User: The target is a ribonuclease PIN domain-containing protein from unclassified Candidatus Bathyarchaeota.

Target sequence: MLILDASAFIMGYEPSNIKTKQFSVPSVLRELIPESTPWIRFMIALEGCLLQVQAPTESYLKEVEKASVKVGEGKKLSDTDRDILALALELKDRGKEPVIVSDDYSIQNIAESKGIRYISLSTLGIRYLLKRTLYCPACYRRYPSSYISETCRVCGTKLRRRTTRKTLATRGEKGE

Starting minibinder: SPTFEEKISRLQALIDELERMLAKAEKEGDEDSARQVDHLIVVASKFKHRVERLNEEALAEAEQ

Predicted structure:
């Protein structure tokens, strides 16, 4: 199950493309500009029963605060960051297997210290792109997203993804 | 707490808003926004149909 902060929705992550159960916190919704495209992505997923919004309990917020001080990251976390970490810790304690999606080094450090799995936004985007566009540059074979090796099974050349322009809707991408 | 019927109604309201946004983007010649909004209409419609099926299944299960 994925735990999503505001940056995922701002960067154009679309929950409909992943079937794994997805969670966020009320403070993430409050950070999104109403009626903006990131906000609409959030609302579609929420009302479409793929995204669940759940506030963490206070005891887990306190535990996150202790962990952030211990690793020296307490000054760098926003309130939303604390909510995300606390929810992830709470779900882990309930026997779930949460994975935080964040590029924030402070979040990653605290998640590491509490044994919470995490992936970066680029890792999530890379997996999605690899699922769509893997090919061998030497022999031009194409591979499905379920292909787990990074090398072509015929020639051993490292596979590449085919770049498309429709992946970064929130910023202008230069034509190179 | 929202029922499936409430979620369907909210998804329809989002689709209606997205259709107004699409018309505005097309009128202004904003092709990037128009493509993005059109895609979101497709996604929202797919989720609305999914929730409609869940609602039908829940109603059928309650009747036996």
């Amino acid at each position: 199950m994925l735990i999503l902060d505001a940056s995922a929705f701002i960067m154009g992550y679309e929950p409909s493309n992943i079937k794994t159960k997805q969670f966020s916190v009320p403070s993430v919704l409050r950070e999104l500009i109403p009626e903006s495209t990131p906000w609409i992505r959030f609302m579609i997923a929420l009302e479409g029963c793929l995204l669940q919004v759940q506030a963490p309990t206070e005891s887990y917020l306190k535990e996150v605060e202790k962990a952030s001080v211990k690793v020296g990251e307490g000054k760098k976390l926003s309130d939303t960051d604390r909510d995300i970490l606390a929810l992830a810790l709470e779900l882990k304690d309930r026997g779930k297997e949460p994975v935080i999606v964040s590029d924030d080094y402070s979040i990653q450090n605290i998640a590491e210290s509490k044994g919470i799995r995490y992936i970066s936004l680029s890792t999530l985007g890379i997996r999605y792109l690899l699922k769509r566009t893997l090919y061998c540059p030497a022999c031009y074979r194409r591979y499905p997203s379920s292909y787990i090796s990074e090398t072509c099974r015929v020639c051993g050349t490292k596979l590449r993804r085919r770049t498309t322009r429709k992946t970064l809707a929130t910023r202008g991408e230069k034509g190179e | 707490s929202p029922t499936f019927e409430e979620k369907i109604s909210r998804l329809q309201a989002l689709i209606d808003e997205l259709e107004r946004m699409l018309a505005k983007a097309e009128k202004e010649g904003d092709e990037d926004s128009a493509r993005q909004v059109d895609h979101l209409i497709v996604v929202a419609s797919k989720f609305k149909h999914r929730v409609e099926r869940l609602n039908e299944e829940a109603l059928a299960e309650a009747e036996q």

Advisor: All structures and outcomes here are computed predictions, and none has been confirmed by experiment.

User: What is the expected binding outcome of the first trial, Q36E?

Advisor: Much improved binding is predicted, so this becomes the working design. On the binder's second helix, Q36 rests against target T37. Glutamate keeps that contact and adds a salt bridge to target R41. The gain likely comes from placing a negative charge beside that arginine with almost no change in size.

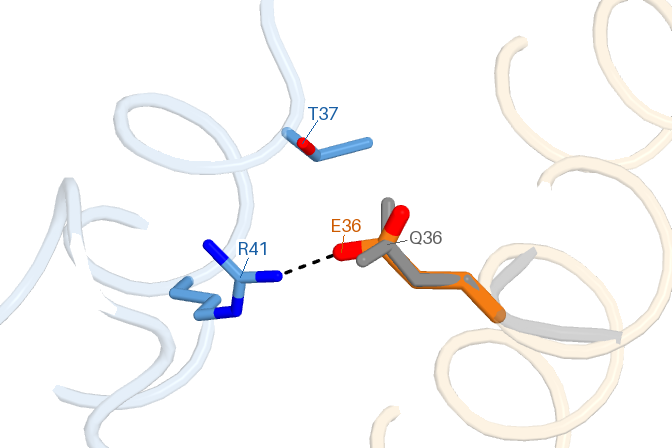
Q36E beside target T37 and R41, with the old binder laid onto the new pose, the old side chain gray, the new one orange and target residues blue. Throughout, dashed lines are the polar contacts of just the one model drawn; the text follows the consensus of the predictions, so the two can differ.

User: Tell me if K7Y/L14I is predicted to compromise binding.

Advisor: Yes, predicted binding is severely compromised, and the working design stands. On the binder's first helix, K7 forms a salt bridge with target E47, hydrogen-bonds to the backbone of L46 and touches C49. Binder L14 lies against target M43 and I44. The variant has no reliable pose, so its contacts are unknown, and either replacement could be responsible.

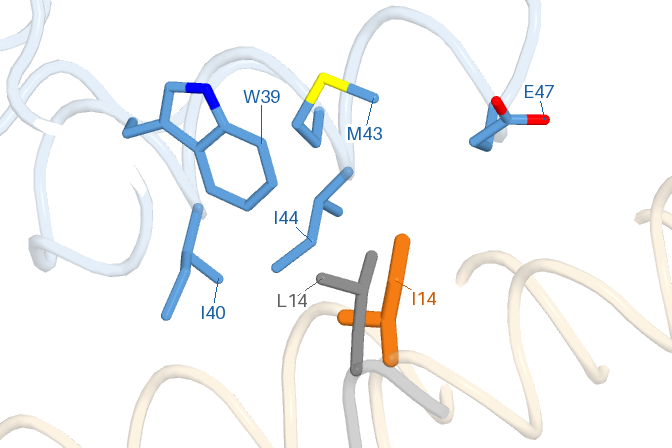
L14I with target W39, I40, M43, I44 and E47.

User: Relative to the working design, would L14Y/E17S be expected to raise or lower binding?

Advisor: Lower it, most likely by a lot, so both are dropped. Binder Y14 keeps target M43 but trades I44 for W39. Binder S17 removes a negative charge near target E35 but only grazes that residue, and binder M21 loses target I40. Tyrosine may be too bulky for this hydrophobic patch, though its effect is not isolated.

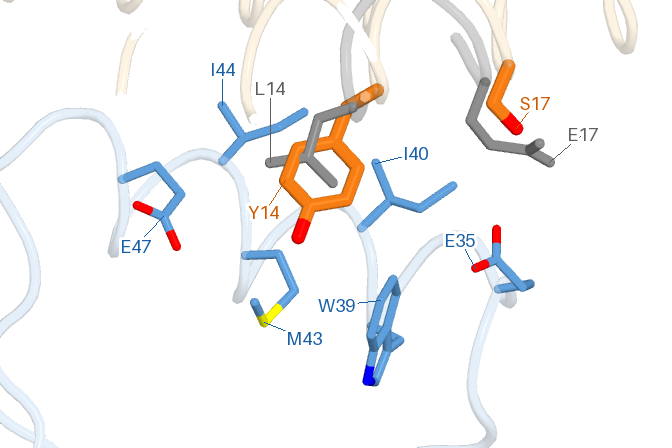
L14Y/E17S with target E35, W39, I40, M43, I44 and E47.

User: Explain what G29E/H39T does to binding.

Advisor: It leaves predicted binding about the same and is not carried forward. Binder position 29 sits in a loop and makes no lasting target contact with either side chain. On the second helix, H39 touches and hydrogen-bonds to target E14. Threonine gives that up, which suggests the contact is dispensable.

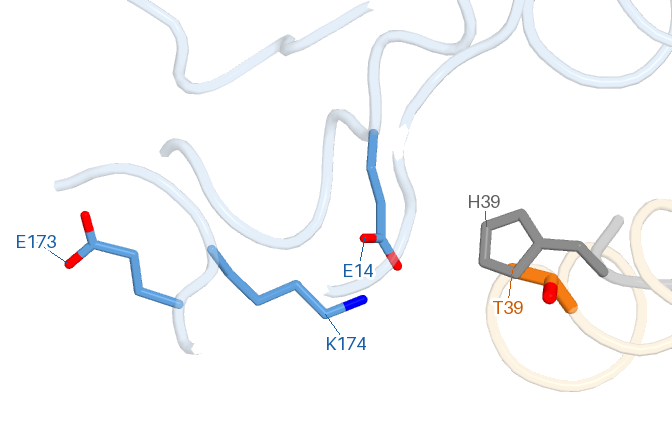
H39T with target E14, E173 and K174.

User: What outcome is expected from L40I?

Advisor: Greatly diminished binding is expected, so leucine stays. Binder L40, on the second helix, sits against target T37, while isoleucine touches both T37 and R41. These contacts do not explain the loss. Isoleucine branches closer to the backbone and may fit this helical site less well.

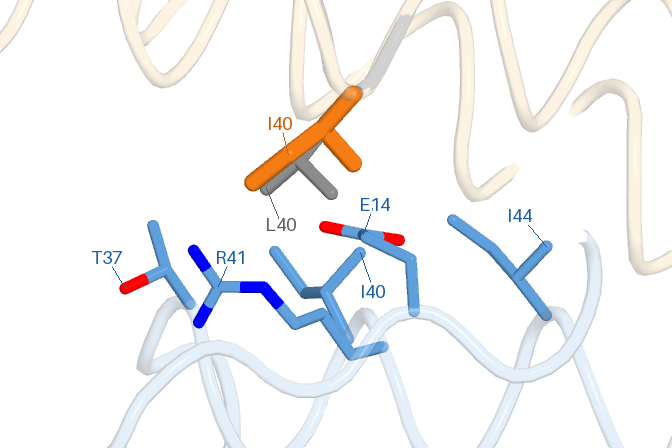
Binder L40I with target E14, T37, I40, R41 and I44, the old binder laid onto the new pose.

User: Is L11I/L14F expected to compromise binding?

Advisor: Yes, heavily, according to the prediction, and neither is kept. Binder L11 contacts target I44 and E47, and L14, a turn further along the first helix, contacts target M43 and I44. The variant cannot be placed with confidence. Reshaping both leucines may spoil the fit around target I44, but the trial does not separate their effects.

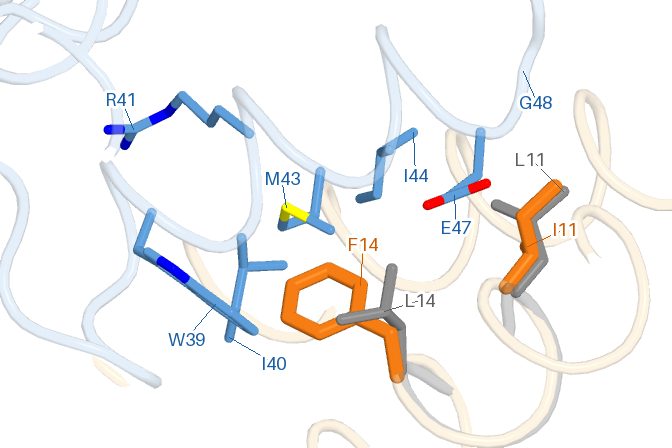
L11I/L14F laid onto the earlier design's pose, with target W39, I40, R41, M43, I44, E47 and G48.

User: Would L18K be expected to raise or lower binding?

Advisor: Most likely lower it sharply, so the working design keeps L18. This first-helix leucine rests on target I40, and with lysine no dependable pose emerges. A plausible reason is the cost of putting a charge against a hydrophobic side chain.

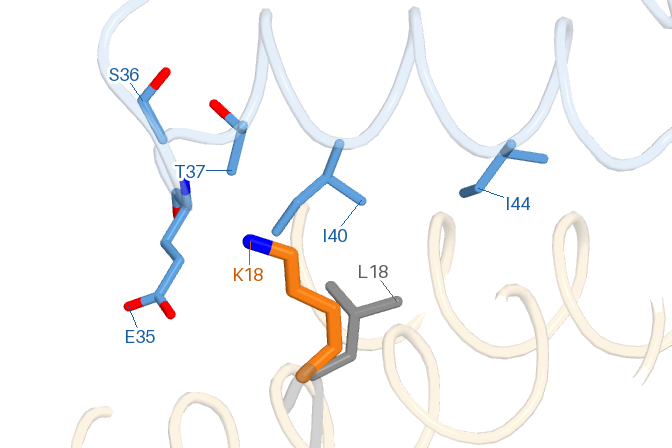
L18K laid onto the earlier design's pose, with target E35, S36, T37, I40 and I44.

User: Explain what A44I does to binding.

Advisor: It greatly impairs predicted binding and is set aside. Binder A44, on the second helix, meets target I44 with only a methyl group. The variant's placement is uncertain, but the likely reading is that the chains come too close here to admit isoleucine.

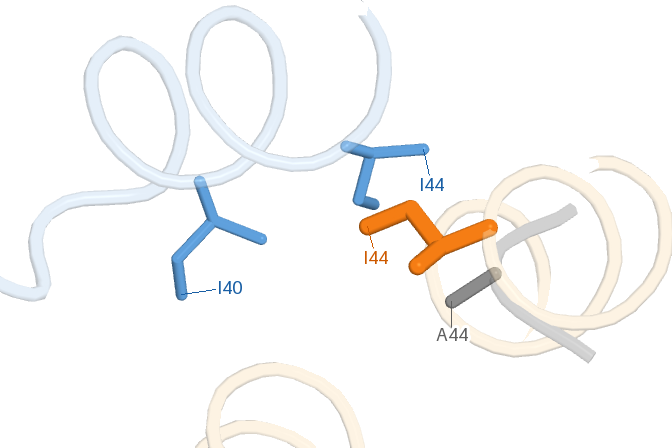
Binder A44I laid onto the earlier design's pose, with target I40 and I44.

User: What is the expected outcome of L18D/R35K?

Advisor: Far weaker binding is predicted, so the working design is unchanged. Beforehand, binder L18 covers target I40, and R35 on the binder's second helix lies near target K166, another positive charge. The variant gives no trustworthy pose. Lysine preserves the charge at 35, so suspicion falls on aspartate at 18, in line with L18K, although this trial cannot prove it.

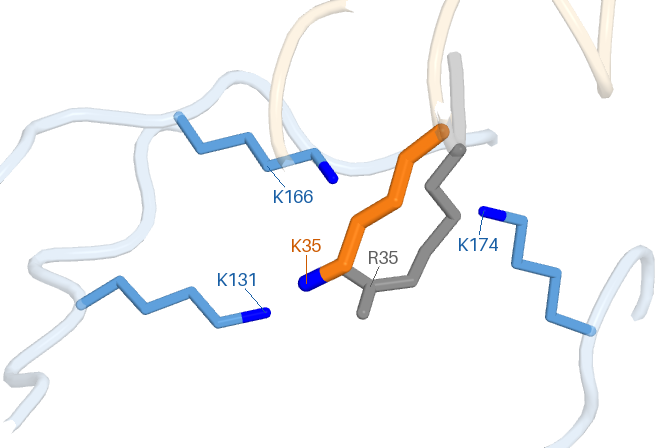
R35K laid onto the earlier design's pose, with target K131, K166 and K174.

User: Tell me if F4Y/E17L compromises modelled binding.

Advisor: It doesn't; it is predicted to strengthen it, and both replacements join Q36E in the working design. On the binder's first helix, position 4 touches target C49 with either ring. Binder E17 holds a negative charge near target E35, whereas L17 nestles against target E35 and I40. Exchanging repulsion for hydrophobic contact could explain the gain, but Y4 may also contribute.

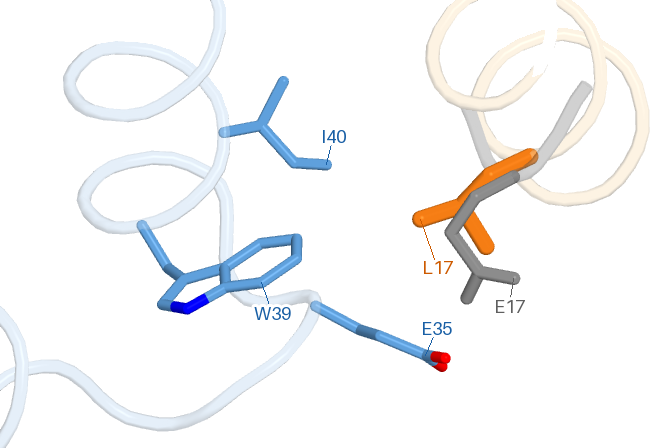
E17L with target E35, W39 and I40.

User: Relative to this working design, would K7R/F47A be expected to raise or lower binding?

Advisor: Raise it, most likely, and both are carried forward. Binder R7 keeps the hydrogen bond to the backbone of target L46 and the contacts with E47 and C49, though not lysine's salt bridge. On the binder's second helix, F47 contacts target S16, I44, G48 and L50, while alanine only brushes I44 and G48.

The binder shifts, bringing its L40 against target R41 and its R50 against target L50. Removing the ring may let it settle better, but neither replacement can be credited alone.

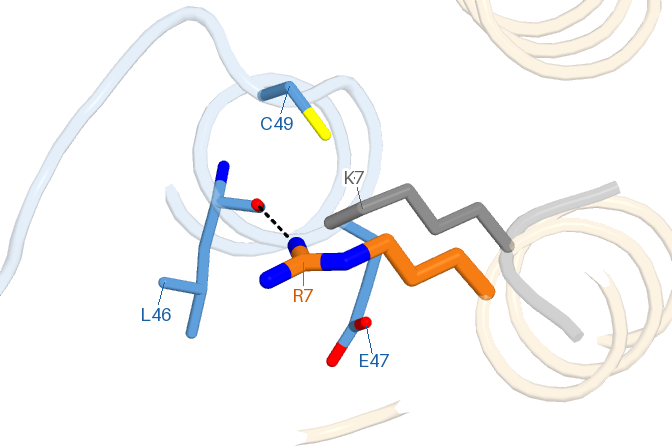
K7R with target L46, E47 and C49.

User: Explain what R35T does to binding.

Advisor: It leaves modelled binding essentially unchanged, so R35 stays. In the working design, this arginine has no steady partner on the target. Threonine touches target L130 and R132, but these added contacts outside the main patch bring no evident benefit.

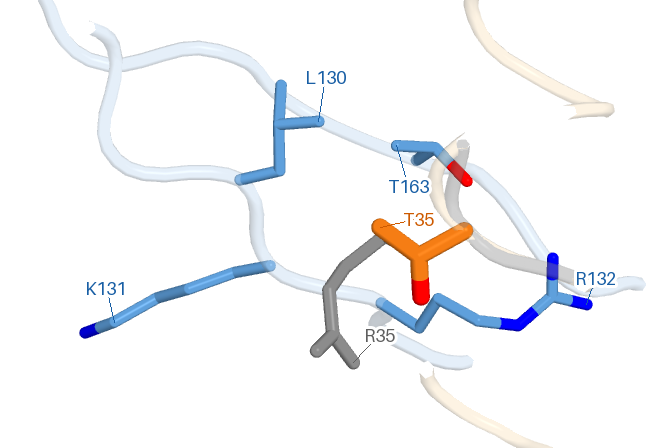
R35T with target L130, K131, R132 and T163, the old binder laid onto the new pose.

User: What binding outcome is expected from R7E/L40F?

Advisor: Diminished binding is predicted, and the pair is dropped. Binder E7 still touches target C49 but loses E47 and the hydrogen bond to L46, perhaps because the glutamates repel. Binder F40 keeps target T37 and R41 and adds I40 and I44.

The pose also moves. Binder L17 trades target I40 for W39, and binder V43 gains target I44 as binder L11 loses it. The salt bridge from binder E36 to target R41 breaks. Charge reversal, added bulk or both could be responsible.

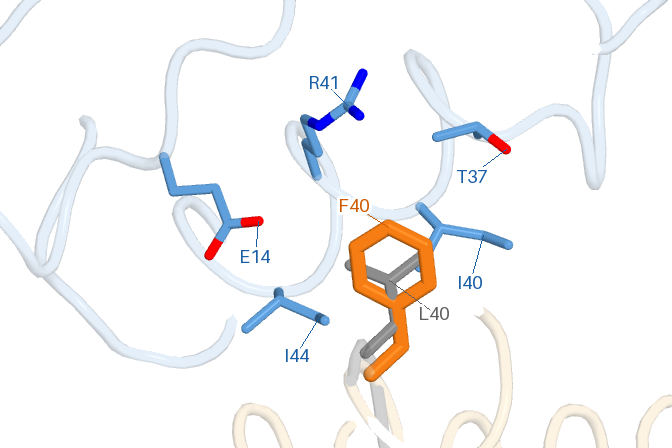
Binder L40F with target E14, T37, I40, R41 and I44.

User: Is D32Y/E36Y expected to compromise binding?

Advisor: No, predicted binding is about the same, and the working design stays. Position 32, on the binder's second helix, has no persistent target contact before or after. Binder Y36 still rests on target T37, without glutamate's hydrogen bond there, and replaces the salt bridge to target R41 with a hydrogen bond. The pose shifts, separating binder L11 from target I44 and binder L40 from target R41. It seems an uncharged polar link to R41 can also serve.

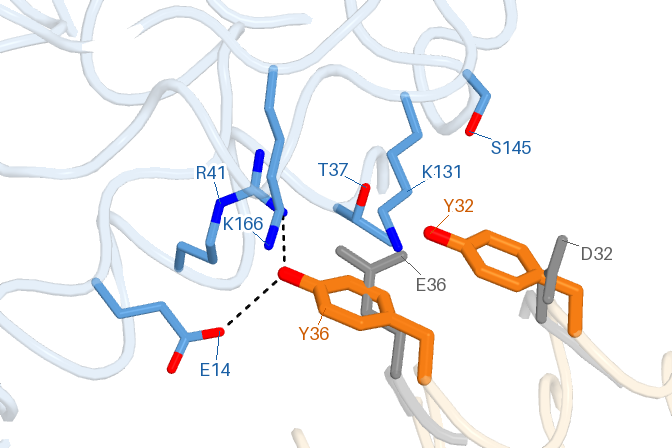
D32Y/E36Y with target E14, T37, R41, K131, S145 and K166.

User: Would E5P/S45H be expected to raise or lower binding?

Advisor: Neither; it is expected to leave binding unchanged, and it is not adopted. Binder positions 5 and 45, on the first and second helices, make no regular target contact in either version. A salt bridge appears elsewhere, between binder D30 and target R142, with no net advantage.

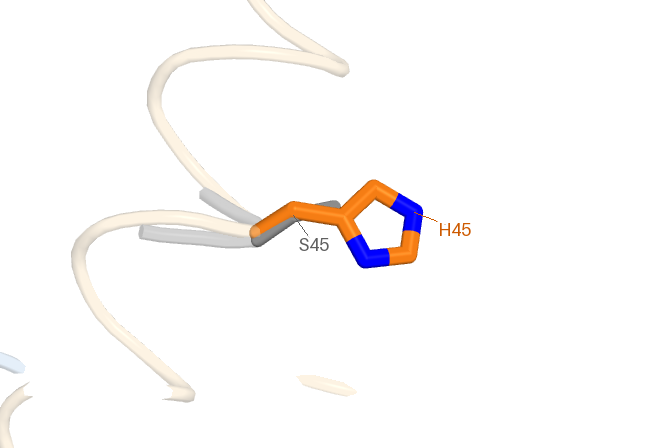
S45H, with no target residue close enough to be drawn.

User: Explain what L14F/E36L does to binding.

Advisor: It impairs predicted binding, so neither is kept. Binder F14 retains target W39 and M43 but loses I44, as tyrosine does. Binder L36 still touches target T37 but cannot hydrogen-bond to it or form the salt bridge with R41. As the pose shifts, binder L17 leaves target I40 and binder L40 leaves target R41. Both replacements remove plausible anchors, so the cause may be shared.

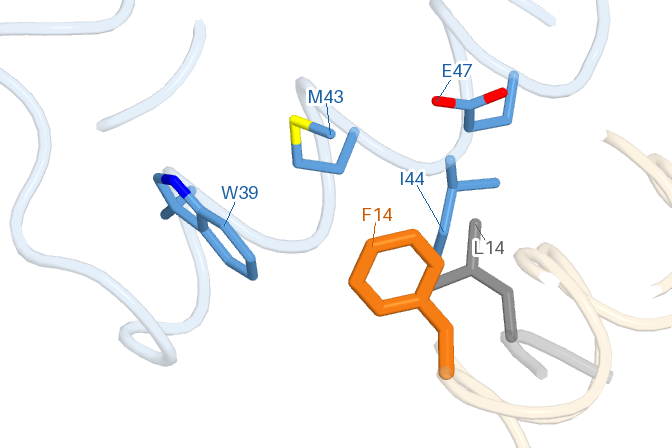
L14F with target W39, M43, I44 and E47.

User: Which design is best overall?

Advisor: The working design with F4Y/K7R/E17L/Q36E/F47A. It is predicted to bind far better than the start, and its interface is modelled with confidence.

Its sequence is: SPTYEERISRLQALIDLLERMLAKAEKEGDEDSAREVDHLIVVASKAKHRVERLNEEALAEAEQ

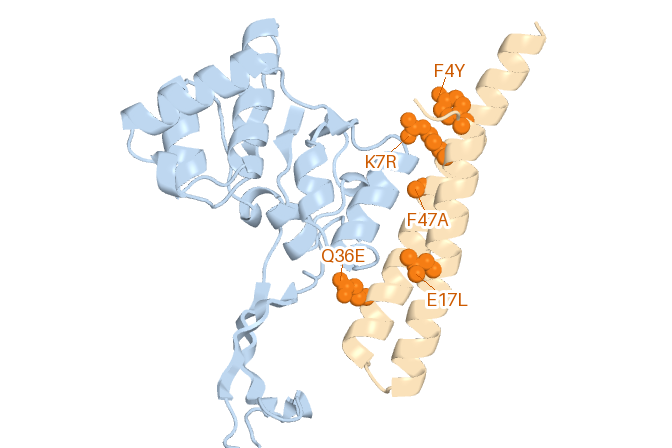
The final complex, with the target pale blue, the binder pale orange and side chains that differ from the start as orange spheres.

User: What does this target want from a binder?

Advisor: The predictions favor aliphatic side chains over the target's helical patch of W39, I40, M43 and I44. Binder L11, L14, L17, L18 and M21 supply them from the first helix. The second helix does best with a small A44 against target I44 and leucine at 40 against target T37 and R41.

Around that core, they favor a side chain at binder 36 that bonds to target R41, such as glutamate or possibly tyrosine, and positive residues near target E47, as with binder R7 and R10. Alanine at binder 47 does well alongside R7, with binder R50 and V51 meeting the target around G48 and L50.

The predictions argue against charge at binder 18 and isoleucine at 40 or 44. Less certainly, since these come from paired replacements, they disfavor aromatic residues or isoleucine at 14, glutamate or tyrosine at 7, and leucine at 36. Binder positions 5, 29, 32, 39 and 45 appear tolerant of the replacements tried, as does 35 of threonine, but none offers a predicted gain.